Supplementary note: sequential edits to a nanobody modelled against a DUF3783 domain-containing protein

The target is a DUF3783 domain-containing protein from Eubacteriales, and the sequence shown may be one domain of it: MRETVLLFNFKDKQKLLNVELVLFPLKVRIKKVDKKDYLQPVGLFAGSKDVEAVDNLYDGDELEKEMMIFCNLPEQKLNLLLSGLRNSKAGPIPYKAVLTSVNQHWNALRCFEELKAEHAAITKKELTEF

The binder is a nanobody of 119 residues, and its starting sequence was: QVQLVESGGGLVQAGGSLRLSCAASGSISSIYLMGWYRQAPGKQRELVAAITSGGSTDYADSVKGRFTISRDNAKNTVYLQMNSLKPGDTAVYYCNLEGQRGMFIADYWGQGTQVTVSS

Computed backbone of the complex, before any changes:
């Protein structure tokens, strides 16, 4: 399977450009996932053989924010990627996940809701401890 | 759950030194980046220093040559050695890490430790 970065909802062209500038030297496949395909299992976009395409197109609302999913990246490369994003002009990208044997079966909407829930739990913990 | 515990802050005279420590604990599988940010009253939080798991470092221009970040990967601990402190270094210093918890990659923050540099 190819080292792949899935990009969702990068409609801000300047943010997208800054992200791509970080990704290009890392020699990873960049897949910009179209909203119409948000019902597909996300593993499909990474070339997983364990998922099958669905026939339904998505016509609902866009995600609230950008989302990135890192697929089959070695830890060293993910390290460079995350450091590069922090030092870039892309700005914050809080919703990031790694593709797993479990979440490869989820569609983009489910992935985003799980990321939202994780970030909400982090924020709630910080408030409780202060 | 991930916790960051800062220590080593305090009051010090200008020209003095402090060493900050921050230990990460909890269910975290990989720590990609650790660092220190600071926020003085009425100012925005700013990066002070960051270090990757491979040891690559980045420093704000205002602290280069005076501050040294280091990391103990076995203890999931980051250190900030602060030398030649100036009154302008007075701030709350926050530990930060970007790490993986299961499928999630997220930023985690400590509660902050006060550093006060008197003239």
């Amino acid at each position: 399977m190819r080292e792949t970065v899935l990009l969702f909802n990068f409609k801000d062209k300047q943010k997208l450009l800054n992200v791509e500038l970080v990704l290009f030297p890392l020699k990873v496949r960049i897949k910009k996932v179209d909203k119409k395909d948000y019902l597909q299992p996300v593993g499909l976009f990474a070339g997983s053989k364990d998922v099958e395409a669905v026939d339904n197109l998505y016509d609902g609302d866009e995600l609230e924010k950008e989302m990135m999913i890192f697929c089959n990246l070695p830890e060293q490369k993910l390290n460079l990627l995350l450091s590069g994003l922090r030092n870039s002009k892309a700005g914050p990208i809080p919703y990031k996940a790694v593709l797993t044997s479990v979440n490869q079966h989820w569609n983009a909407l489910r992935c985003f809701e799980e990321l939202k829930a994780e970030h909400a739990a982090i924020t709630k913990k910080e408030l409780t401890e202060f | 759950q991930v916790q960051l515990v800062e220590s080593g802050g305090g009051l010090v005279q200008a020209g003095g030194s402090l060493r900050l420590s921050c230990a990460a604990s909890g269910s975290i599988s990989s720590i990609y980046l650790m660092g220190w940010y600071r926020q003085a009253p009425g100012k925005q939080r700013e990066l002070v220093a960051a270090i990757t798991s491979g040891g690559s470092t980045d420093y704000a221009d205002s602290v280069k040559g005076r501050f040294t970040i280091s990391r103990d990967n076995a203890k999931n601990t980051v250190y900030l050695q602060m030398n030649s402190l100036k009154p302008g270094d007075t701030a709350v210093y926050y530990c930060n890490l970007e790490g993986q918890r299961g499928m999630f990659i997220a930023d985690y923050w400590g509660q902050g430790t006060q550093v006060t540099v008197s003239s």

Residues are numbered sequentially along each chain as shown, not by an antibody scheme. The structures and the rankings alike were computed; no binding measurement supports them, so whether any of these designs binds is unknown.

The modelled site on the target combines helical residues (among them E75, L78, N79, L82, S83, R86, N87, E114, L115, E118 and I122) with a strand carrying F70, K96, A97 and V98, and loop residues such as W106. It therefore offers greasy patches, acidic and basic side chains, and amides. In the starting design, binder residue I105 in CDR3 sat against F70, L78, L82, K96 and V98, and its backbone hydrogen-bonded to the backbone of K96. Its neighbor F104 lay against E114, L115 and E118. Binder E98 formed salt bridges with R86 and K96, D107 another with R86, and R101 one with E118. In CDR1, Y32 covered E75, L78, N79 and L82.

The first round combined T52V in CDR2 with N96P, F104L and I105L in CDR3. The result was a far poorer predicted binder, and the starting design remained the current lead. Before the edits, T52 sat at the margin near S83, N96 hydrogen-bonded to R86, and F104 and I105 filled the greasy contacts described above. The model gave no dependable placement for the variant, so its new contacts cannot be read. One plausible factor is that proline lacks the side-chain amide that N96 offered to R86, but the four edits cannot be separated.

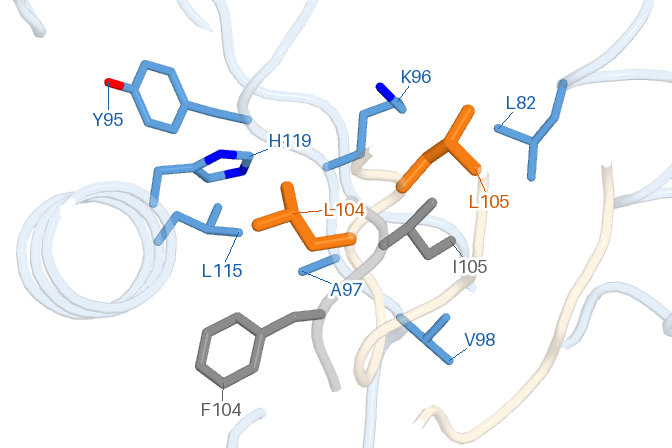
Close-up of F104L and I105L, with the variant laid onto the earlier design's pose, showing old side chains in gray, new ones in orange and target residues L82, Y95, K96, A97, V98, L115 and H119 in blue. Only one of the repeated predictions is pictured each time, with dashes for its possible hydrogen bonds; some don't hold up in repeat predictions, and the text doesn't count them.

The next round tested F104L alone. The modelled interaction became much weaker, and the starting design stayed in place. Phenylalanine had touched E114, L115 and E118; leucine kept L115 and E118 but lost E114, which M103 now reached instead. D58 gained a hydrogen bond to N87, while Y108 lost one to E118. The likely reason is that leucine has no aromatic ring and offers less surface to this patch.

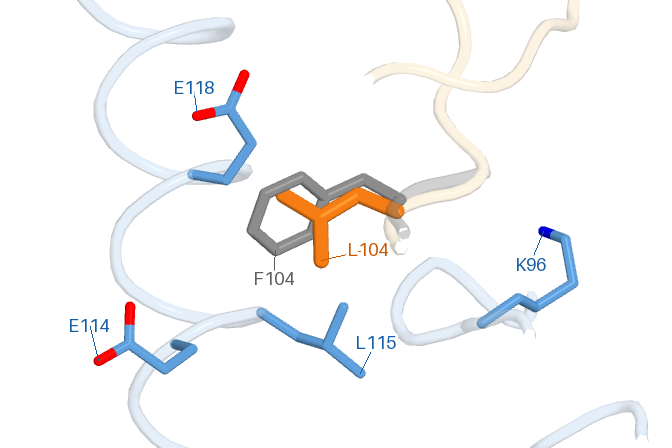
Close-up of F104L with target residues K96, E114, L115 and E118.

Two CDR2 edits, A50I and D58N, came together in the following round. The pair made a better predicted binder and became the current lead. A50 had made no steady contact with the target, whereas I50 lay against R86. D58 had only grazed N87, and N58 formed a hydrogen bond with it. Y108 lost its hydrogen bond to E118 here too, so that loss need not be damaging. The neutral amide of asparagine plausibly suits the amide of N87, though the pair does not show which edit mattered.

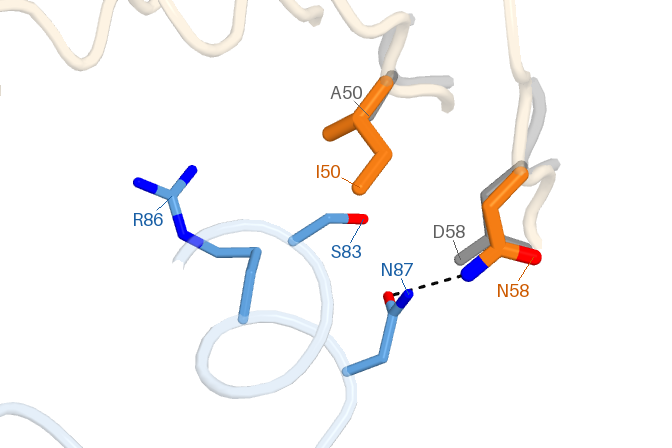
Close-up of A50I and D58N with target residues S83, R86 and N87.

In CDR3, A106W was then tried on the new lead. It was a poorer predicted binder and was not carried forward. A106 had sat at the edge of I122; W106 reached Y95, L115, E118, H119 and I122, while Y108 lost its contact with I122. The side chain gained a good deal of contact, so the contacts alone do not explain the decline; tryptophan may simply be too large here.

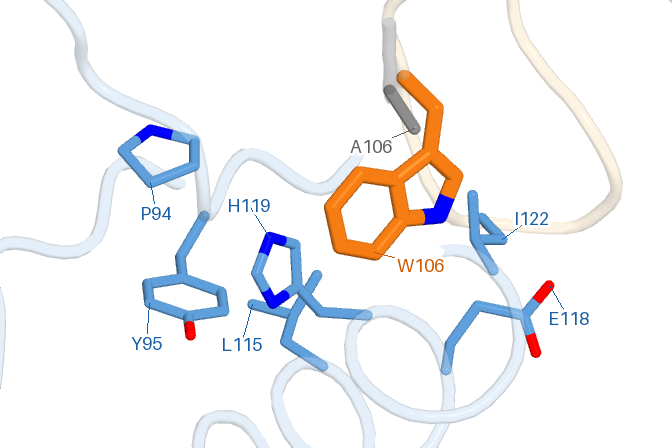
Close-up of A106W with target residues P94, Y95, L115, E118, H119 and I122.

Four edits followed together: Y32L and L33Y in CDR1, N58H in CDR2 and Y108V in CDR3. The modelled interaction was far weaker, and the lead was unchanged. In that lead, Y32 covered E75, L78, N79 and L82; L33 touched L82, S83 and R86; N58 hydrogen-bonded to N87; and Y108 lay against I122. The variant had no reliable pose to compare. Valine, smaller and not aromatic, would probably cover I122 less well than tyrosine, but no single edit can be blamed.

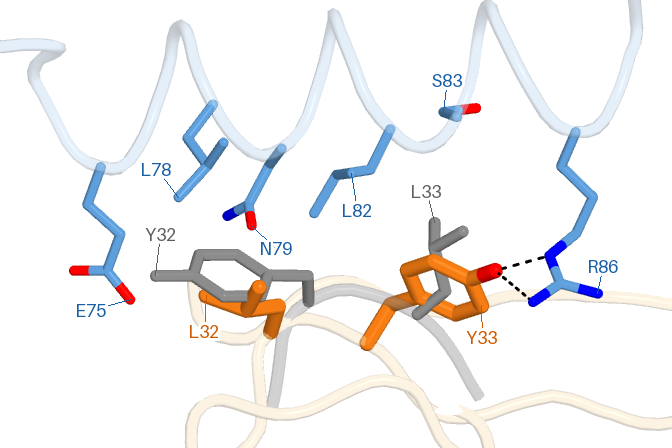
Close-up of Y32L and L33Y with target residues E75, L78, N79, L82, S83 and R86.

Position 32 was next examined by itself, with Y32N. This gave a poorer predicted binder, and the lead kept Y32. The tyrosine had spanned E75, L78, N79 and L82; the asparagine held only L82. A small polar side chain probably replaces little of the surface that the aromatic ring covered.

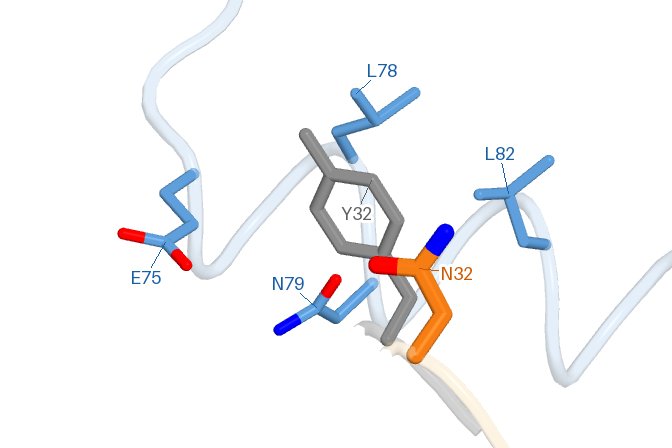
Close-up of Y32N with target residues E75, L78, N79 and L82.

S56N, in CDR2, was the sole edit of the next round. The modelled interaction was essentially unchanged, and the lead stayed as it was. Neither S56 nor N56 made a steady contact with the target, which fits the flat result.

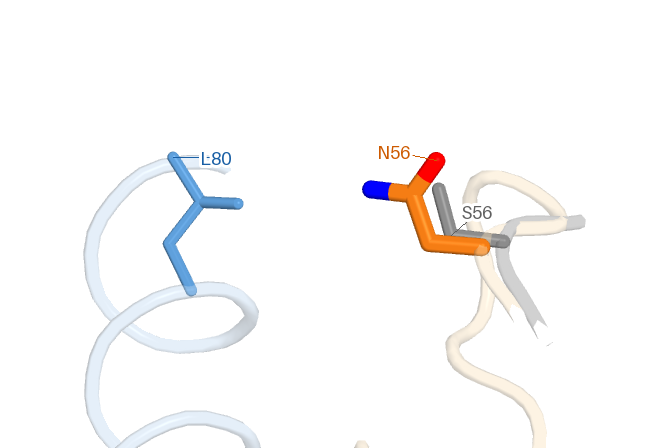
Close-up of S56N with target residue L80.

A broader round joined N58G in CDR2 to N96S, Q100K and Y108F in CDR3. The combination was a poorer predicted binder and was set aside. N58 lost its hydrogen bond to N87 and N96 its hydrogen bond to R86, since neither G58 nor S96 made steady contact. K100 gained a salt bridge with E75 and touched V98, F108 still met I122, and S30 and Y32 formed new hydrogen bonds to E75. Perhaps losing two amide side chains cost more than the new polar contacts returned.

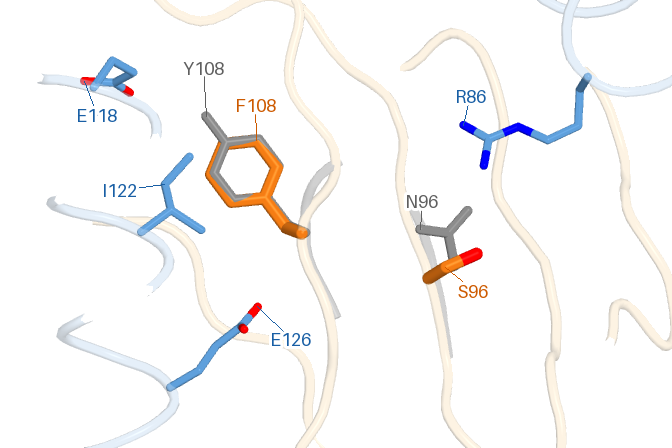
Close-up of N96S and Y108F with target residues R86, E118, I122 and E126.

Next, Y32N and S56N returned, now alongside Q100E and A106F in CDR3. Together they gave a better predicted binder, which became the current lead. N32 hydrogen-bonded to N79 and kept L82; N56 now met L80; E100, like Q100, stayed at the margin, near L78 and V98. F106 lay against E118, H119 and I122, where A106 had only grazed I122. T52 also reached N79, M103 reached V102, and F104 reached A97. Y32N had lowered the ranking alone and S56N had left it level, so the gain probably needed Q100E, A106F or cooperation among the edits.

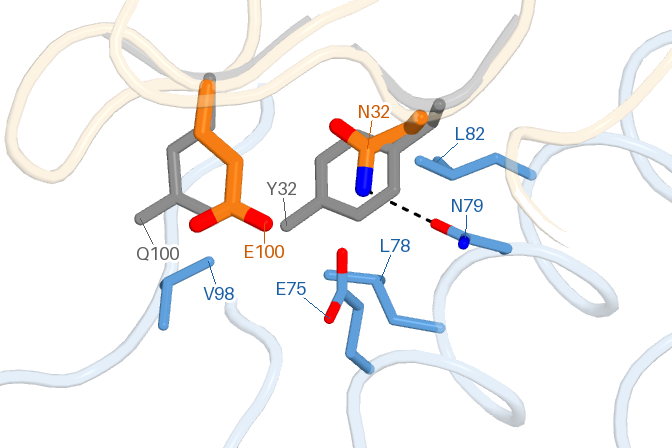
Close-up of Y32N and Q100E with target residues E75, L78, N79, L82 and V98.

F106L then changed that new phenylalanine alone. The modelled interaction got stronger, and L106 entered the lead. Leucine met the same residues, E118, H119 and I122, while M103 lost V102 and F104 lost A97. These contacts do not account for the gain; a compact greasy side chain may simply fit better.

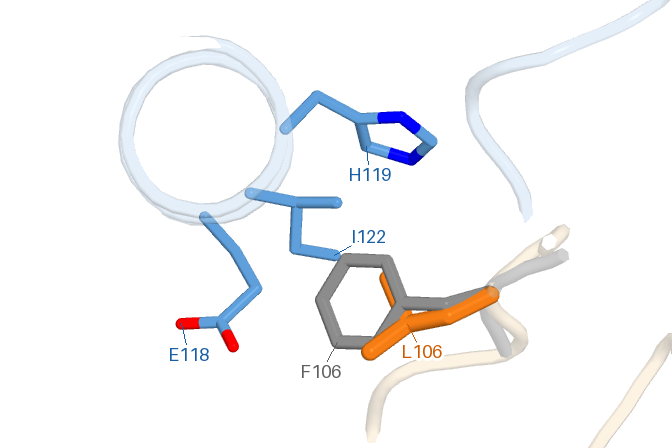
Close-up of F106L with target residues E118, H119 and I122.

The following round held I50A and T52K in CDR2 with E100Y and F104L in CDR3. It was a far poorer predicted binder, and the lead stood. There, I50 had touched S83, T52 had touched N79, E100 had sat near the like-charged E75, and F104 had lain against E114, L115 and E118. No trustworthy pose emerged for the variant. F104L had already been strongly unfavorable alone in the starting design, so losing the aromatic ring may have contributed again, but the other edits remain untested singly.

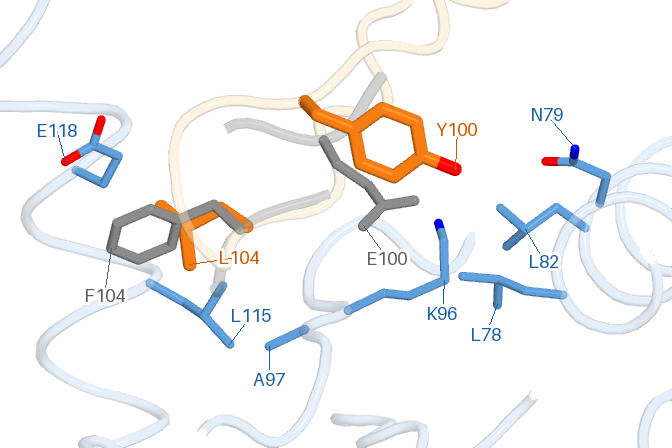
Close-up of E100Y and F104L with target residues L78, N79, L82, K96, A97, L115 and E118.

L33I in CDR1 and I50Y in CDR2 were paired next. The modelled interaction weakened greatly, and neither edit was kept. I33 held L82 and S83 and added R86. Y50 kept S83, added R86 and N87, and hydrogen-bonded to N87. Yet N58 lost its contact and hydrogen bond with N87, and N56 lost L80. The bulkier tyrosine may have taken N58's place at N87, a trade rather than a gain.

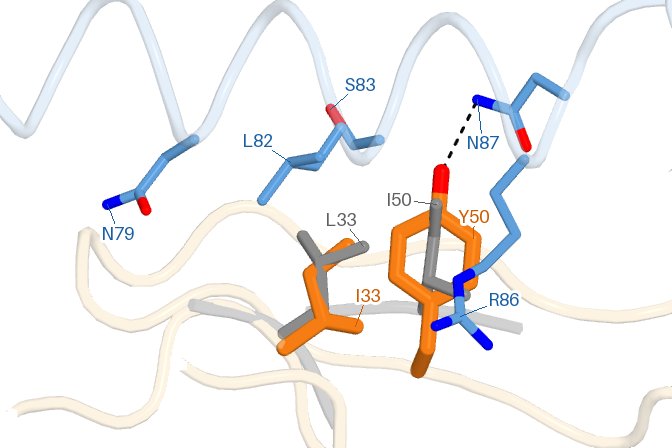
Close-up of L33I and I50Y with target residues N79, L82, S83, R86 and N87.

S53D in CDR2 was then joined with E100I in CDR3. This pair was a poorer predicted binder, and the lead was retained. D53 preserved the hydrogen bond to N79 that S53 had made. I100 no longer placed a negative charge near E75 and only skimmed L78, while I31 gained E75. However, N32 lost N79 and L82, and N96 lost R86. Those lost contacts may explain the decline, though not which edit caused them.

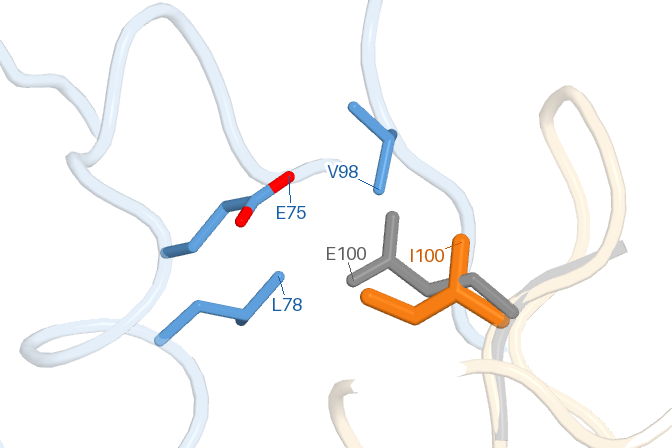
Close-up of E100I with target residues E75, L78 and V98.

Another round brought together L33V, I50A, N58D and L106A. The outcome was a far poorer predicted binder, and the lead did not change. V33 kept L82 and S83 and gained R86, but A50 lost S83 and only neared R86. D58 still touched N87 without the hydrogen bond, and A106 lost E118 and H119, keeping a marginal contact with I122. Smaller side chains at 50 and 106 probably left less greasy surface in contact.

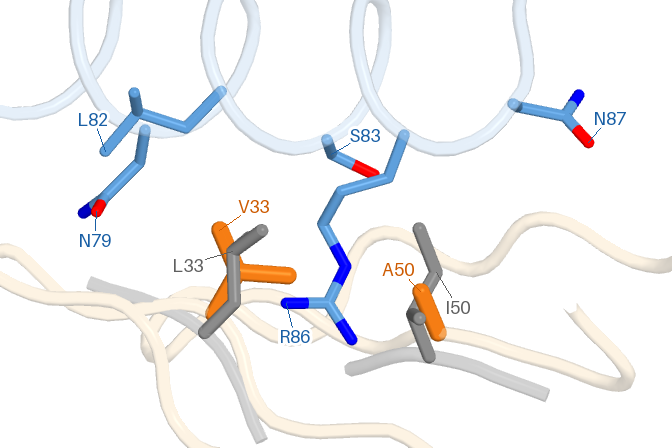
Close-up of L33V and I50A with target residues N79, L82, S83, R86 and N87.

F104I and I105W altered neighboring CDR3 residues at once. The modelled interaction was far weaker, and the lead held. F104 had met E114, L115 and E118, and I105 had filled the patch of F70, L78, L82, K96 and V98. With no dependable pose for the variant, the cause stays open; tryptophan may be too large for the space isoleucine occupied.

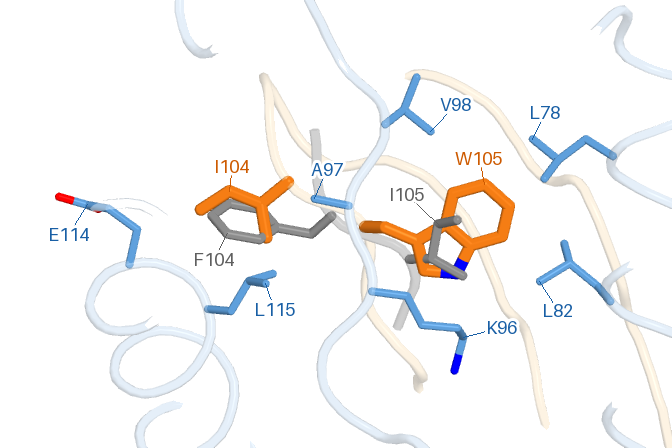
Close-up of F104I and I105W with target residues L78, L82, K96, A97, V98, E114 and L115.

The last round combined N32L, S53G, E98H and F104D. It was a far poorer predicted binder, so the lead again went unchanged. In that lead, N32 hydrogen-bonded to E75 and N79, S53 hydrogen-bonded to N79, E98 bridged R86 and K96, and F104 covered E114, L115 and E118. The variant's placement was unreliable. Aspartate at 104 would likely put a negative charge near E114 and E118, but the edits were not tested apart.

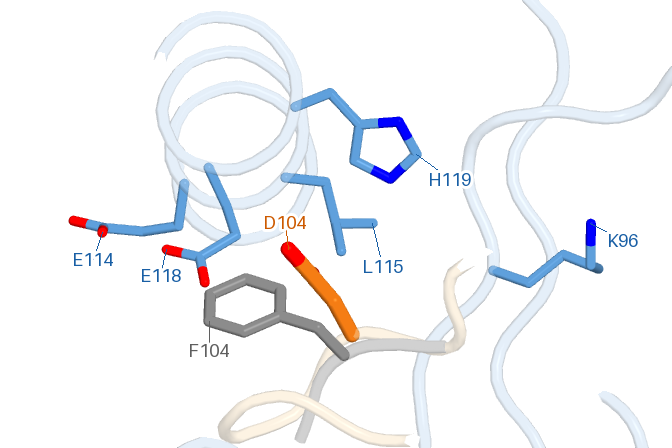
Close-up of F104D with target residues K96, E114, L115, E118 and H119.

The overall best was therefore the lead that F106L produced. It differs from the start by Y32N, A50I, S56N, D58N, Q100E and A106L, and it is a far better predicted binder than the starting design: QVQLVESGGGLVQAGGSLRLSCAASGSISSINLMGWYRQAPGKQRELVAIITSGGNTNYADSVKGRFTISRDNAKNTVYLQMNSLKPGDTAVYYCNLEGERGMFILDYWGQGTQVTVSS

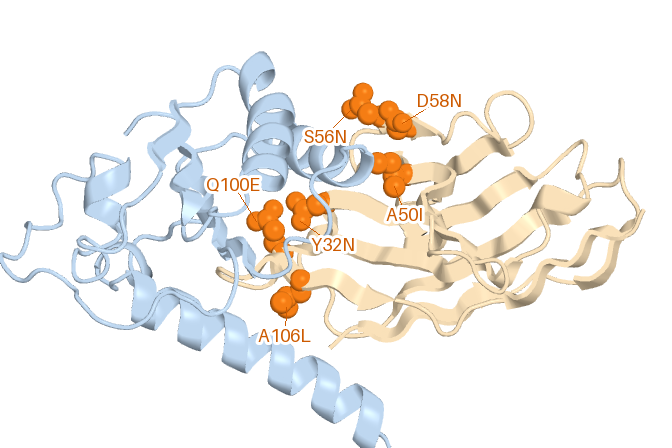
The whole final complex, with the target in pale blue, the binder in pale orange and the side chains that differ from the start as orange spheres.

Taken together, the predictions favor a binder whose CDR3 supplies the greasy core. Position 104 wants phenylalanine against E114, L115 and E118: leucine alone was strongly unfavorable, and groups containing leucine, isoleucine or aspartate there also did badly. Isoleucine at 105 fills the patch around L78, L82 and V98; leucine and tryptophan appeared only in failed groups, so the case for it is suggestive. At 106, leucine ranked above phenylalanine near H119 and I122, and tryptophan ranked below alanine in an earlier lead, which favors a mid-sized greasy side chain.

Around this core, polar partners should match the target. E98 and D107 answer R86, with E98 also meeting K96, and R101 answers E118; of these only E98 was ever changed, within a failed group. Asparagine suits 96, facing R86, and 58, facing N87, though their replacements were always tested in company. Isoleucine at 50 looks preferable to alanine or tyrosine, with the same caution. Position 32 depends on context: asparagine hurt alone but belongs to the best design. Position 56 tolerated serine or asparagine, and the best choice at 100 is unsettled, since glutamate sits near E75. The predictions advise against trimming F104, against oversized side chains at 106, and against judging an edit by added contact alone.